# Tuning a nanobody against a MoaF-like domain

The target is a MoaF-like domain-containing protein from Pseudomonadota: MNTNSTPQKPLFAGRSFRVDYDGLSAHNIYSEDGESIHYAIVAGPYAGATGEARCAWQEISEGVYAISWQEADGATVVHVDDFVRGRSMAFFTAADKAFYRMQGPLTALADPSATQR

The starting binder is a 123-residue nanobody: QVQLQESGGGLVQPGGSLRLSCAASGFTFSDSIMNWVRQAPGEGREWVSSINPAGSGTYYADSVKGRFTIARDNVKNTLYLLMDSLKSDDTAVYYCARRDKSGYPPGFDGLSWGQGTQVTVSS

Backbone model:
């Protein structure tokens, strides 16, 4: 017998953020339910890259989330995002198994979908 | 086979201008993010600029913002870098580079490179 539960919404749901890592900056746009991400790289050698993926999350402590997804080529991405302190850590395993850690400021962006101007 | 051929480098005075070109073949140019990367003597490589496949999104390192303009011609499969207000710190070999991998691996991993063209800004 299946149980019914109200979907949990993480605090980043429906919001957009900038992350600034050494050598890479991105805009991360989360869906209203927090279960997908649309990202755009805006600085570094991959600036202009965009993508989207289904993401999973776990709140680790109040306002701190592990957020993860897999790229189409098999690369894996894990963020540990502290929305309280405004810091992000990213752990990236490339398809060739190279492993990278990045960290830096996490800043909320204004809602780009505002309908009244 | 991916081929990238840079040209247009040379010797220029401070405050001068140059236009770099990169002829591309061996891949679908109009589907690729393209980059300029430079390497000064004795230094590591430095990302300069990127342009999205459509040419509508352009991105610049802070060190060149307002002075350099990246552009592309998807009919001629050619990438450009217009360099204005050149300074001695711009002296470097300039490389055309193409993204080979999806996602956002750090640094310069996952890029294909041209041979480079020398830009020398002499004071």
């Amino acid at each position: 017998m299946n149980t019914n539960s109200t979907p949990q919404k993480p605090l980043f749901a429906g919001r957009s953020f900038r992350v600034d890592y050494d050598g890479l900056s991105a805009h991360n746009i989360y869906s209203e339910d927090g279960e997908s991400i649309h990202y755009a790289i805006v600085a570094g050698p991959y600036a202009g890259a965009t993508g989207e993926a289904r993401c999973a999350w776990q709140e680790i402590s109040e306002g701190v989330y592990a957020i993860s997804w897999q790229e189409a080529d098999g690369a894996t991405v894990v963020h540990v995002d502290d929305f309280v302190r405004g810091r992000s850590m990213a752990f990236f395993t490339a398809a060739d198994k190279a492993f990278y850690r990045m960290q830096g400021p996490l800043t909320a962006l204004a809602d780009p979908s505002a309908t009244q101007r | 086979q991916v081929q990238l051929q840079e040209s247009g480098g040379g010797l220029v005075q401070p405050g001068g201008s140059l236009r770099l070109s990169c002829a591309a073949s061996g891949f679908t140019f109009s589907d690729s993010i393209m980059n300029w990367v430079r390497q000064a003597p004795g230094e590591g490589r430095e990302w300069v600029s990127s342009i999205n496949p459509a040419g509508s999104g352009t991105y610049y390192a802070d060190s060149v913002k307002g002075r350099f303009t990246i552009a592309r011609d998807n009919v001629k499969n050619t990438l450009y870098l217009l360099m204005d207000s050149l300074k001695s710190d711009d002296t470097a070999v300039y490389y055309c580079a193409r993204r080979d991998k999806s996602g956002y691996p750090p640094g310069f991993d996952g890029l294909s490179w041209g041979q480079g063209t020398q830009v020398t800004v002499s004071s």

Numbering runs sequentially along each chain, without an antibody scheme. All structures and binding effects here are computed, not measured.

The site combines a target loop, Gly44 to Ala47, with strands bearing nonpolar and aromatic residues such as Leu24, Tyr39, Phe92 and Tyr100. The nanobody's CDR1, CDR2 and framework Trp47 meet the loop and its flanks, while CDR3 surrounds target Tyr46 and reaches across the strands.

Every swap is in the binder. Each variant is built from and compared with the current lead, the best design so far, which at first is the starting nanobody.

## Variant 1

With Leu111 to Gln in CDR3, predicted binding weakens. Leucine rests against target Tyr46, whereas the glutamine variant cannot be placed reliably on the target. A polar amide may be a poorer partner for that aromatic ring. Leucine stays.

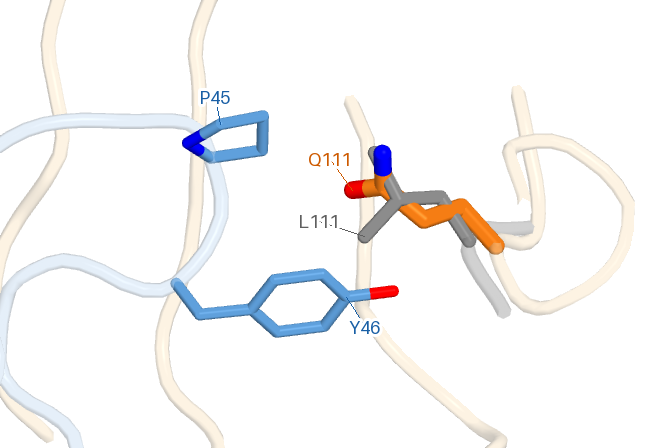
Leu111 to Gln is overlaid on the earlier pose, with the old side chain gray, the new one orange, and target Pro45 and Tyr46 blue. Each close-up shows one of several predicted models, with close polar atoms joined by dashes; the text counts only contacts that most of the models share.

## Variant 2

In the Ser50 to Tyr variant, modelled recognition is poorer than in the current lead. This CDR2 serine hydrogen-bonds to the backbone of target Gly44 and touches target Ala47. No dependable complex emerges with tyrosine, whose ring may be too large so close to the loop. The swap is dropped.

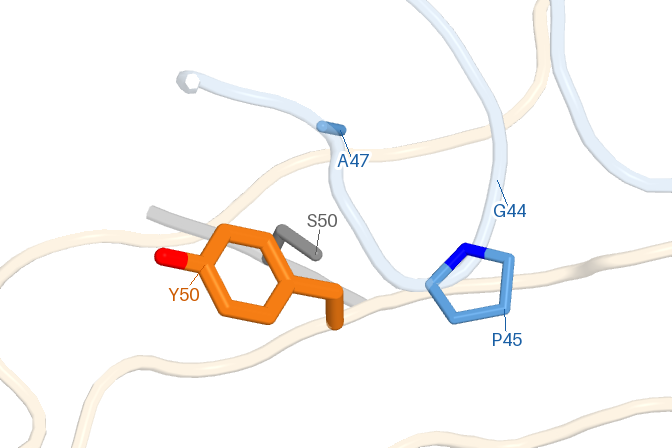
Ser50 to Tyr is shown with target Gly44, Pro45 and Ala47.

## Variant 3

The Leu111 to Arg mutant is expected to bind far less avidly than the current lead, and is discarded. Its binding geometry is uncertain, but a long, charged side chain plausibly suits the spot beside target Tyr46 even less than neutral glutamine does.

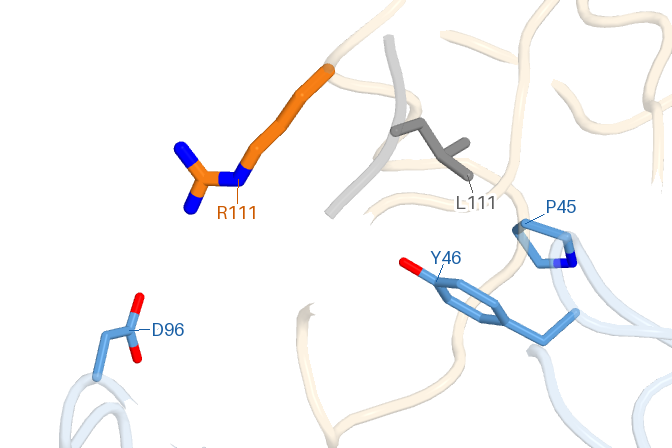
Leu111 to Arg is overlaid on the earlier pose near target Pro45, Tyr46 and Asp96.

## Variant 4

With Arg99 to Tyr, Tyr104 to Phe and Leu111 to Ile, all in CDR3, computed binding weakens. In the current lead, Arg99 and Leu111 contact target Tyr46, while Tyr104 lies against target Leu24, Tyr39 and Ile41. The variant has no trustworthy placement, and the loss cannot be assigned to one swap. None is kept.

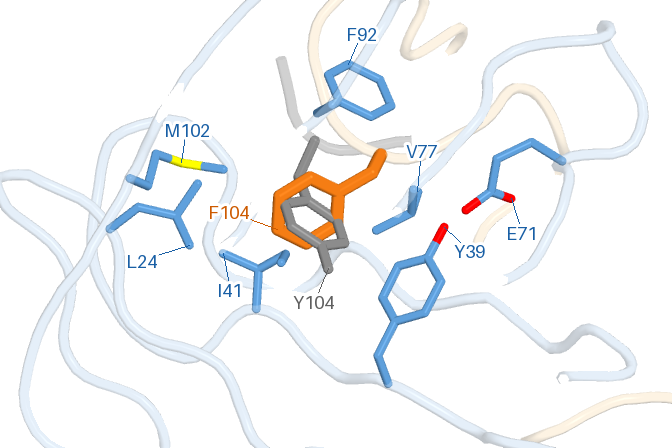
Tyr104 to Phe appears among target Leu24, Tyr39, Ile41 and Glu71.

## Variant 5

In the variant combining Ser102 to Asp, Gly103 to Leu and Gly110 to Pro, predicted recognition is far poorer. Ser102 originally hydrogen-bonds to target Asp73, and both glycines only graze the target. The new contacts are unknown. Aspartate might repel Asp73, and replacing glycines might strain CDR3, but these effects cannot be separated. The current lead stands.

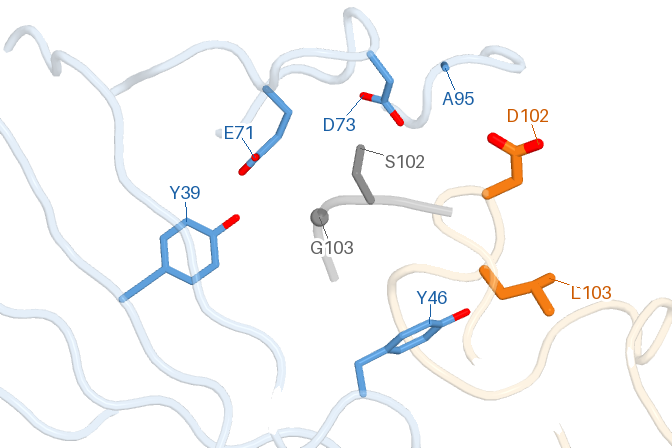
Gly103 to Leu and Ser102 to Asp are overlaid on the earlier pose near target Tyr46, Glu71 and Asp73.

## Variant 6

The Leu111 to Ile mutant is predicted to bind less avidly and is set aside. No clear binding mode shows what becomes of the contact with target Tyr46. Isoleucine is similarly hydrophobic but branches nearer the backbone, which suggests that shape matters here as well as polarity.

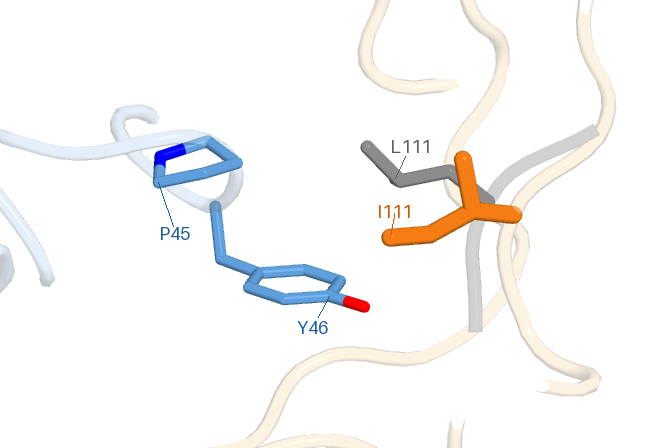
Leu111 to Ile is superimposed on the earlier pose beside target Pro45 and Tyr46.

## Variant 7

With Ile33 to Trp in CDR1, modelled binding weakens sharply. Isoleucine sits against target Gly48 and Ala49, and the tryptophan variant finds no convincing fit. These small target residues let the binder approach closely, probably leaving little room for an indole ring. The swap is rejected.

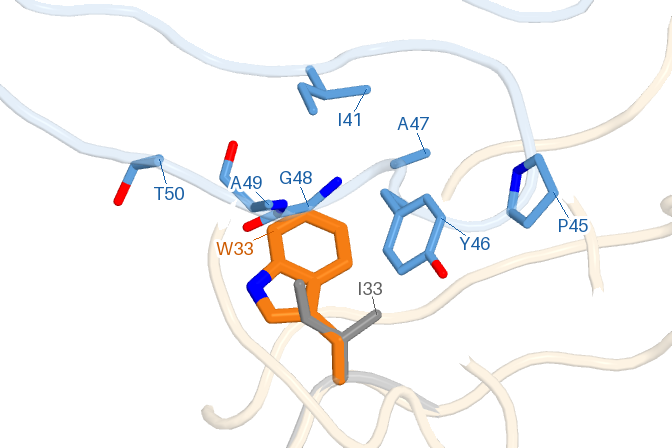
Ile33 to Trp is overlaid on the earlier pose near target Ala47, Gly48 and Ala49.

## Variant 8

In the variant with Pro105 to Tyr, Pro106 to Ile and Leu111 to Asp, computed recognition is poorer. Beforehand, Pro105 contacts target Tyr46 and Phe92, Pro106 meets target Tyr100, and Leu111 meets target Tyr46. The new arrangement is unresolved. Charge at position 111 is one suspect, given the arginine result, but neither proline swap is tested alone. All three are dropped.

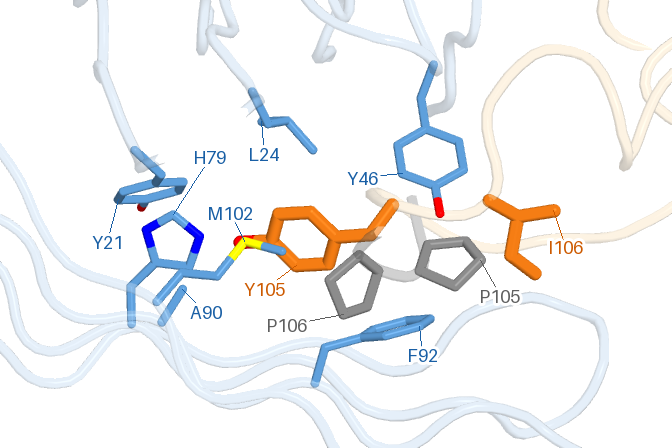
Pro105 to Tyr and Pro106 to Ile are shown with target Leu24, Tyr46, Phe92 and Met102.

## Variant 9

The Ser50 to Glu mutant is expected to bind much less avidly, so serine stays. The complex cannot be modelled with confidence. Glutamate is longer and charged, and cannot donate a hydrogen bond as serine can, which probably makes it a poor neighbour for the backbone around target Gly44.

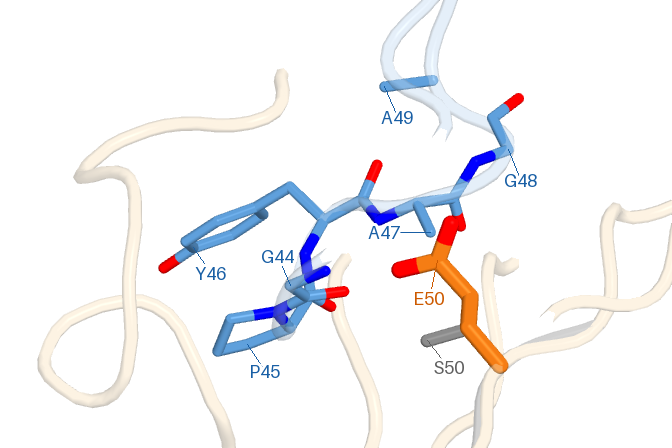
Ser50 to Glu is superimposed on the earlier pose along target Gly44 to Ala49.

## Variant 10

With Gly110 to Glu in CDR3, predicted binding weakens. Glycine only brushes target Tyr46 and the variant's placement is uncertain, so contacts do not explain the loss. CDR3 may need glycine's small size or backbone freedom here. The swap is not kept.

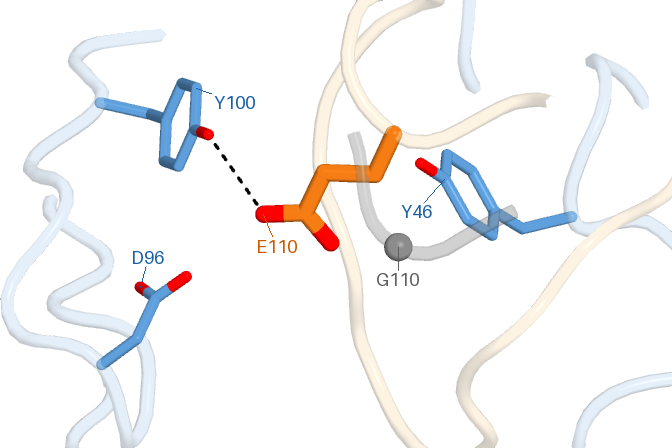
Gly110 to Glu appears with target Tyr46, Asp96 and Tyr100.

## Variant 11

In the Ser50 to Ile variant, modelled recognition is far poorer, and serine again stays. Isoleucine lacks the hydroxyl that serine offers target Gly44, and no reliable complex results. Aromatic, acidic and aliphatic replacements all fare worse, which points to their greater size as the shared problem.

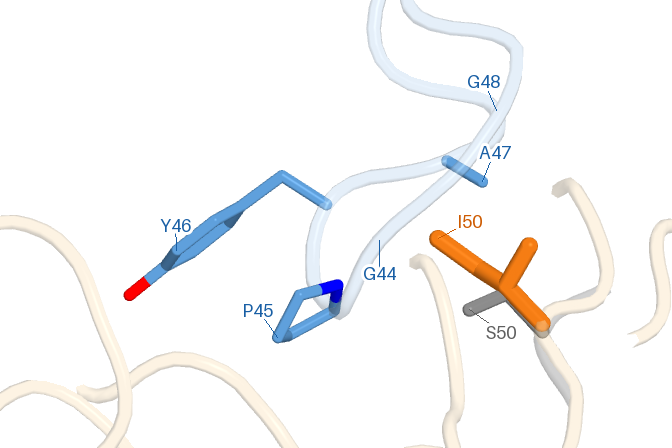
Ser50 to Ile is overlaid on the earlier pose along target Gly44 to Gly48.

## Variant 12

The mutant carrying Asn35 to Tyr, Arg99 to Gly and Gly103 to Ser is predicted to bind far less avidly. In the current lead, CDR1's Asn35 touches target Pro45 and hydrogen-bonds to its backbone, Arg99 leans on target Tyr46, and Gly103 makes only glancing contact. The mutant's orientation is unclear. Crowding at 35 or lost support at 99 could contribute, though neither is isolated. Nothing carries forward.

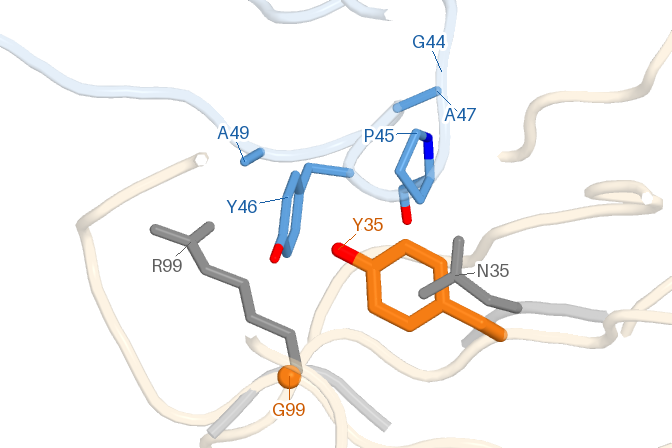
Asn35 to Tyr and Arg99 to Gly are shown with target Gly44, Pro45, Tyr46 and Ala47.

## Variant 13

With Ser102 to Pro, computed binding holds about steady. The hydrogen bond to target Asp73 disappears, proline makes no lasting contact, and binder Leu111 loses its contact with target Tyr46. Both interactions therefore seem dispensable in this setting, so the losses at position 111 may involve CDR3's shape as well as direct contact. With no gain, the current lead stays.

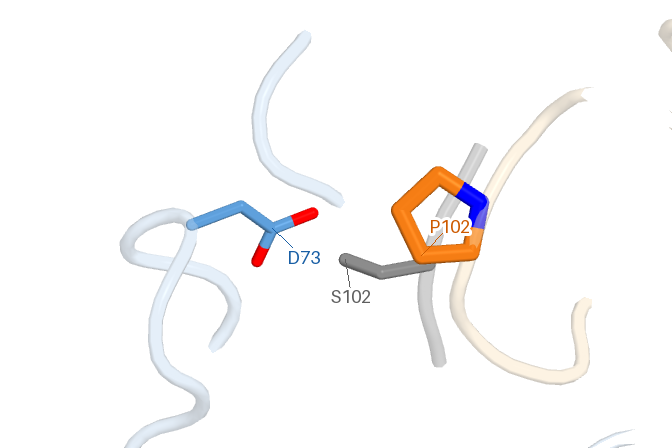
Ser102 to Pro is shown beside target Asp73.

## Variant 14

In the variant with Ile33 to Asn, Pro105 to Tyr and Leu111 to Arg, predicted recognition is poorer. The original residues touch target Gly48, Ala49, Tyr46 and Phe92, but their replacements cannot be positioned reliably. Arg111 is strongly unfavorable alone and could mask whatever the other swaps do. The set is dropped.

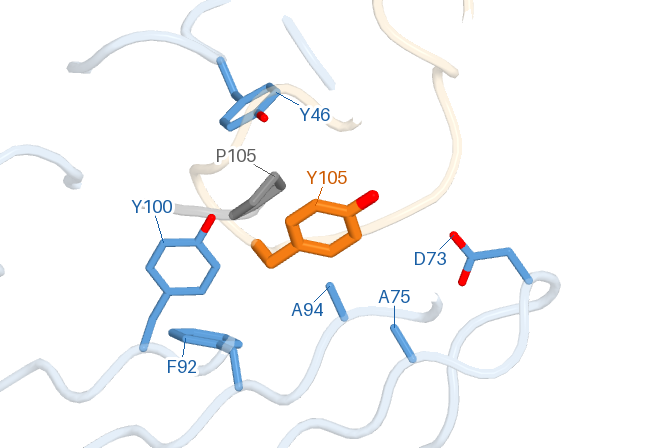
Pro105 to Tyr appears among target Tyr46, Phe92, Ala94 and Tyr100.

## Variant 15

The Asn52 to Leu mutant is expected to bind much less avidly and is discarded. This CDR2 asparagine only skims target Gly48, and the mutant yields no credible complex, so contacts leave the large loss unexplained. The amide might help shape CDR2 itself.

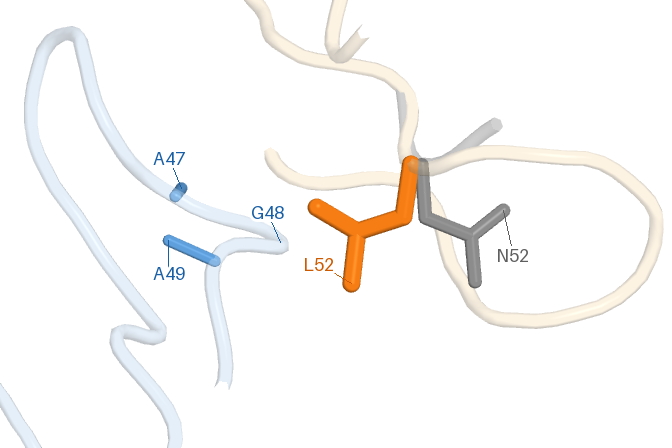
Asn52 to Leu is overlaid on the earlier pose near target Ala47, Gly48 and Ala49.

## Variant 16

With Ile33 to Asn alone, predicted binding improves greatly, and this variant becomes the current lead. Isoleucine's contacts with target Gly48 and Ala49 vanish, and asparagine makes no persistent contact of its own.

The gains appear in CDR3. Arg99 now hydrogen-bonds to the backbone of target Tyr46, Lys101 rests against that same residue, and Tyr104 hydrogen-bonds to target Glu71. Meanwhile, binder Trp47 and Ser50 lose contact with target Ala47. A compact, polar residue at 33 may let CDR3 settle more favorably, consistent with the poor showing of bulky tryptophan. The same swap is present in variant 14, which shows how a combination can hide a useful change.

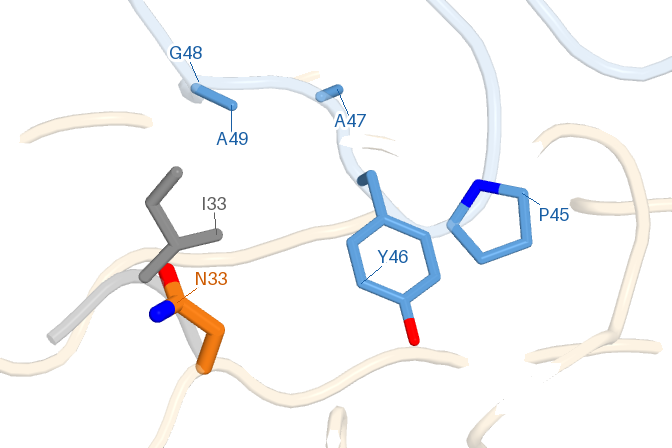
Ile33 to Asn is shown along target Pro45 to Ala49.

## Variant 17

In the Arg99 to Leu variant, modelled recognition is far poorer than in the current lead, which now carries Asn33. Arginine contacts target Tyr46 and hydrogen-bonds to the backbone of target Pro45, Tyr46 and Ala47. Leucine keeps only the nonpolar contact with Tyr46. Binder Lys101 also loses target Tyr46, and binder Tyr104 loses target Glu71. The likely cost is a network of interactions given up with nothing in return. The swap is rejected.

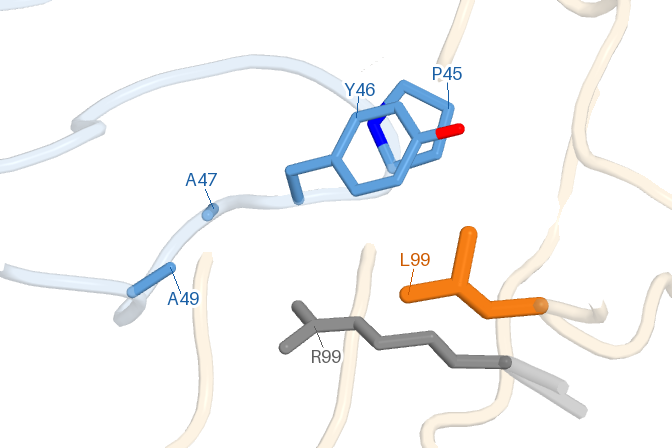
Arg99 to Leu appears with target Pro45, Tyr46, Ala47 and Ala49.

## Variant 18

The mutant combining Arg99 to Pro, Pro105 to Tyr and Leu111 to Tyr is predicted to bind more avidly, and becomes the current lead. Pro99 touches target Tyr46 but, like leucine, gives up arginine's hydrogen bonds. Tyr105 keeps the contacts that proline has in the preceding lead, target Tyr46 and Tyr100, and adds target Phe92 and Ala94. Tyr111 retains contact with target Pro45 and Tyr46 and adds a hydrogen bond to the Pro45 backbone.

Elsewhere, binder Trp47 and Ser50 regain target Ala47, and binder Tyr104 trades target Ile41 for Ala26. Binder Asn35 loses its nonpolar contact with target Pro45, and Ser50 its hydrogen bond to target Gly44. The tyrosines' broad rings may compensate for arginine's departure, and proline may stiffen CDR3, but credit belongs to the three swaps together.

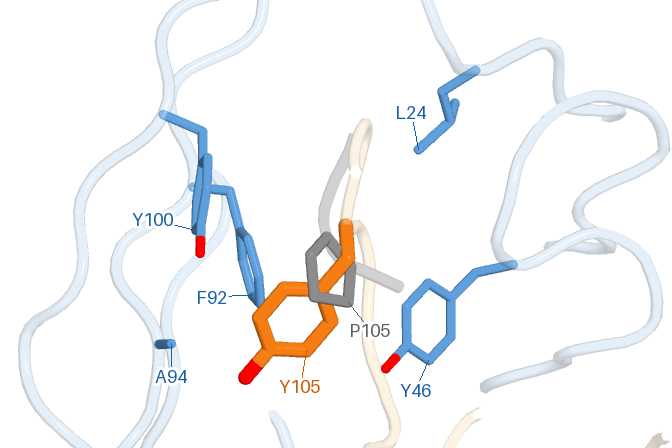
Pro105 to Tyr is shown among target Leu24, Tyr46, Phe92, Ala94 and Tyr100.

## Variant 19

With Asp31 to Ser in CDR1, computed binding is about unchanged. Neither side chain keeps in contact with the target, which probably explains why removing the charge matters so little. The current lead is retained.

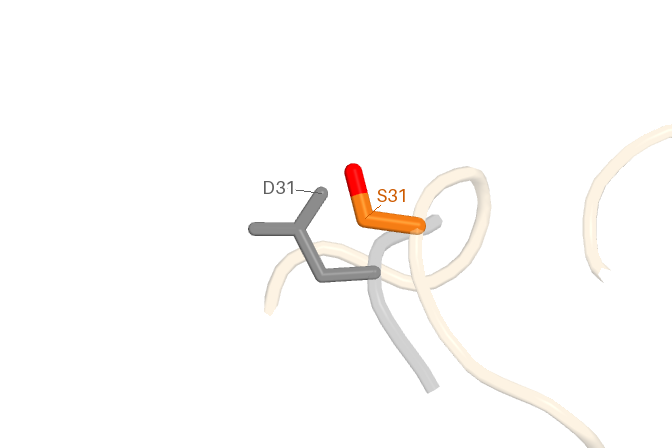
Asp31 to Ser is shown with no target residue near enough to draw.

## What this target wants from a binder

The best design overall is variant 18, which carries Ile33 to Asn, Arg99 to Pro, Pro105 to Tyr and Leu111 to Tyr. It is predicted to bind far better than the starting nanobody, and its interface is modelled with confidence.

Its sequence is: QVQLQESGGGLVQPGGSLRLSCAASGFTFSDSNMNWVRQAPGEGREWVSSINPAGSGTYYADSVKGRFTIARDNVKNTLYLLMDSLKSDDTAVYYCARPDKSGYYPGFDGYSWGQGTQVTVSS

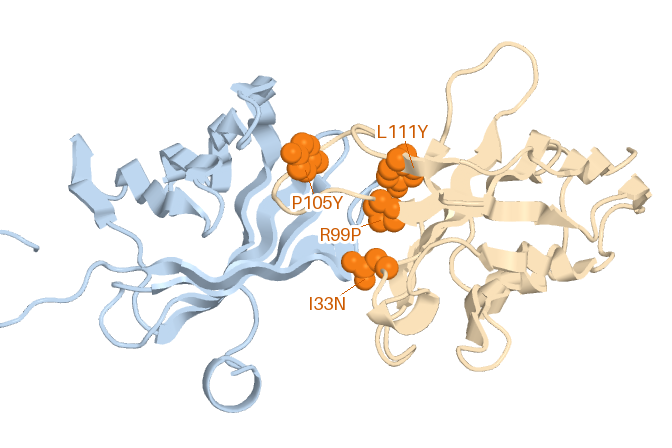
The final complex shows the target in pale blue and the binder in pale orange, with side chains changed from the start as orange spheres.

The predictions favor an aromatic-rich CDR3 that surrounds target Tyr46 and covers the neighbouring strands. Binder Pro99, Lys101, Tyr105 and Tyr111 all touch Tyr46. Binder Tyr104 nestles among target Tyr21, Leu24, Ala26, Tyr39, Val77 and Phe92 and hydrogen-bonds to target Asn28 and His79. Binder Pro106 covers target Gly23, Tyr100 and Met102, while binder Phe108 meets target Pro45. Charged residues have specific partners: Lys101 forms a salt bridge with target Asp96, and Asp109 hydrogen-bonds to target Tyr100.

Along the target loop and its flanks, the predictions favor hydrogen bonds to the backbone from binder Asn35, Trp47 and Tyr111, aromatic cover from Trp47 and Tyr59, a small serine at 50 and asparagine at 33.

They disfavor bulk at binder positions 33 and 50, leucine at 52, glutamate at 110, and glutamine, arginine or isoleucine at 111. Giving up Arg99's hydrogen bonds is costly with leucine alone, and proline there is supported only alongside the tyrosines at 105 and 111, so those three are best carried as a set.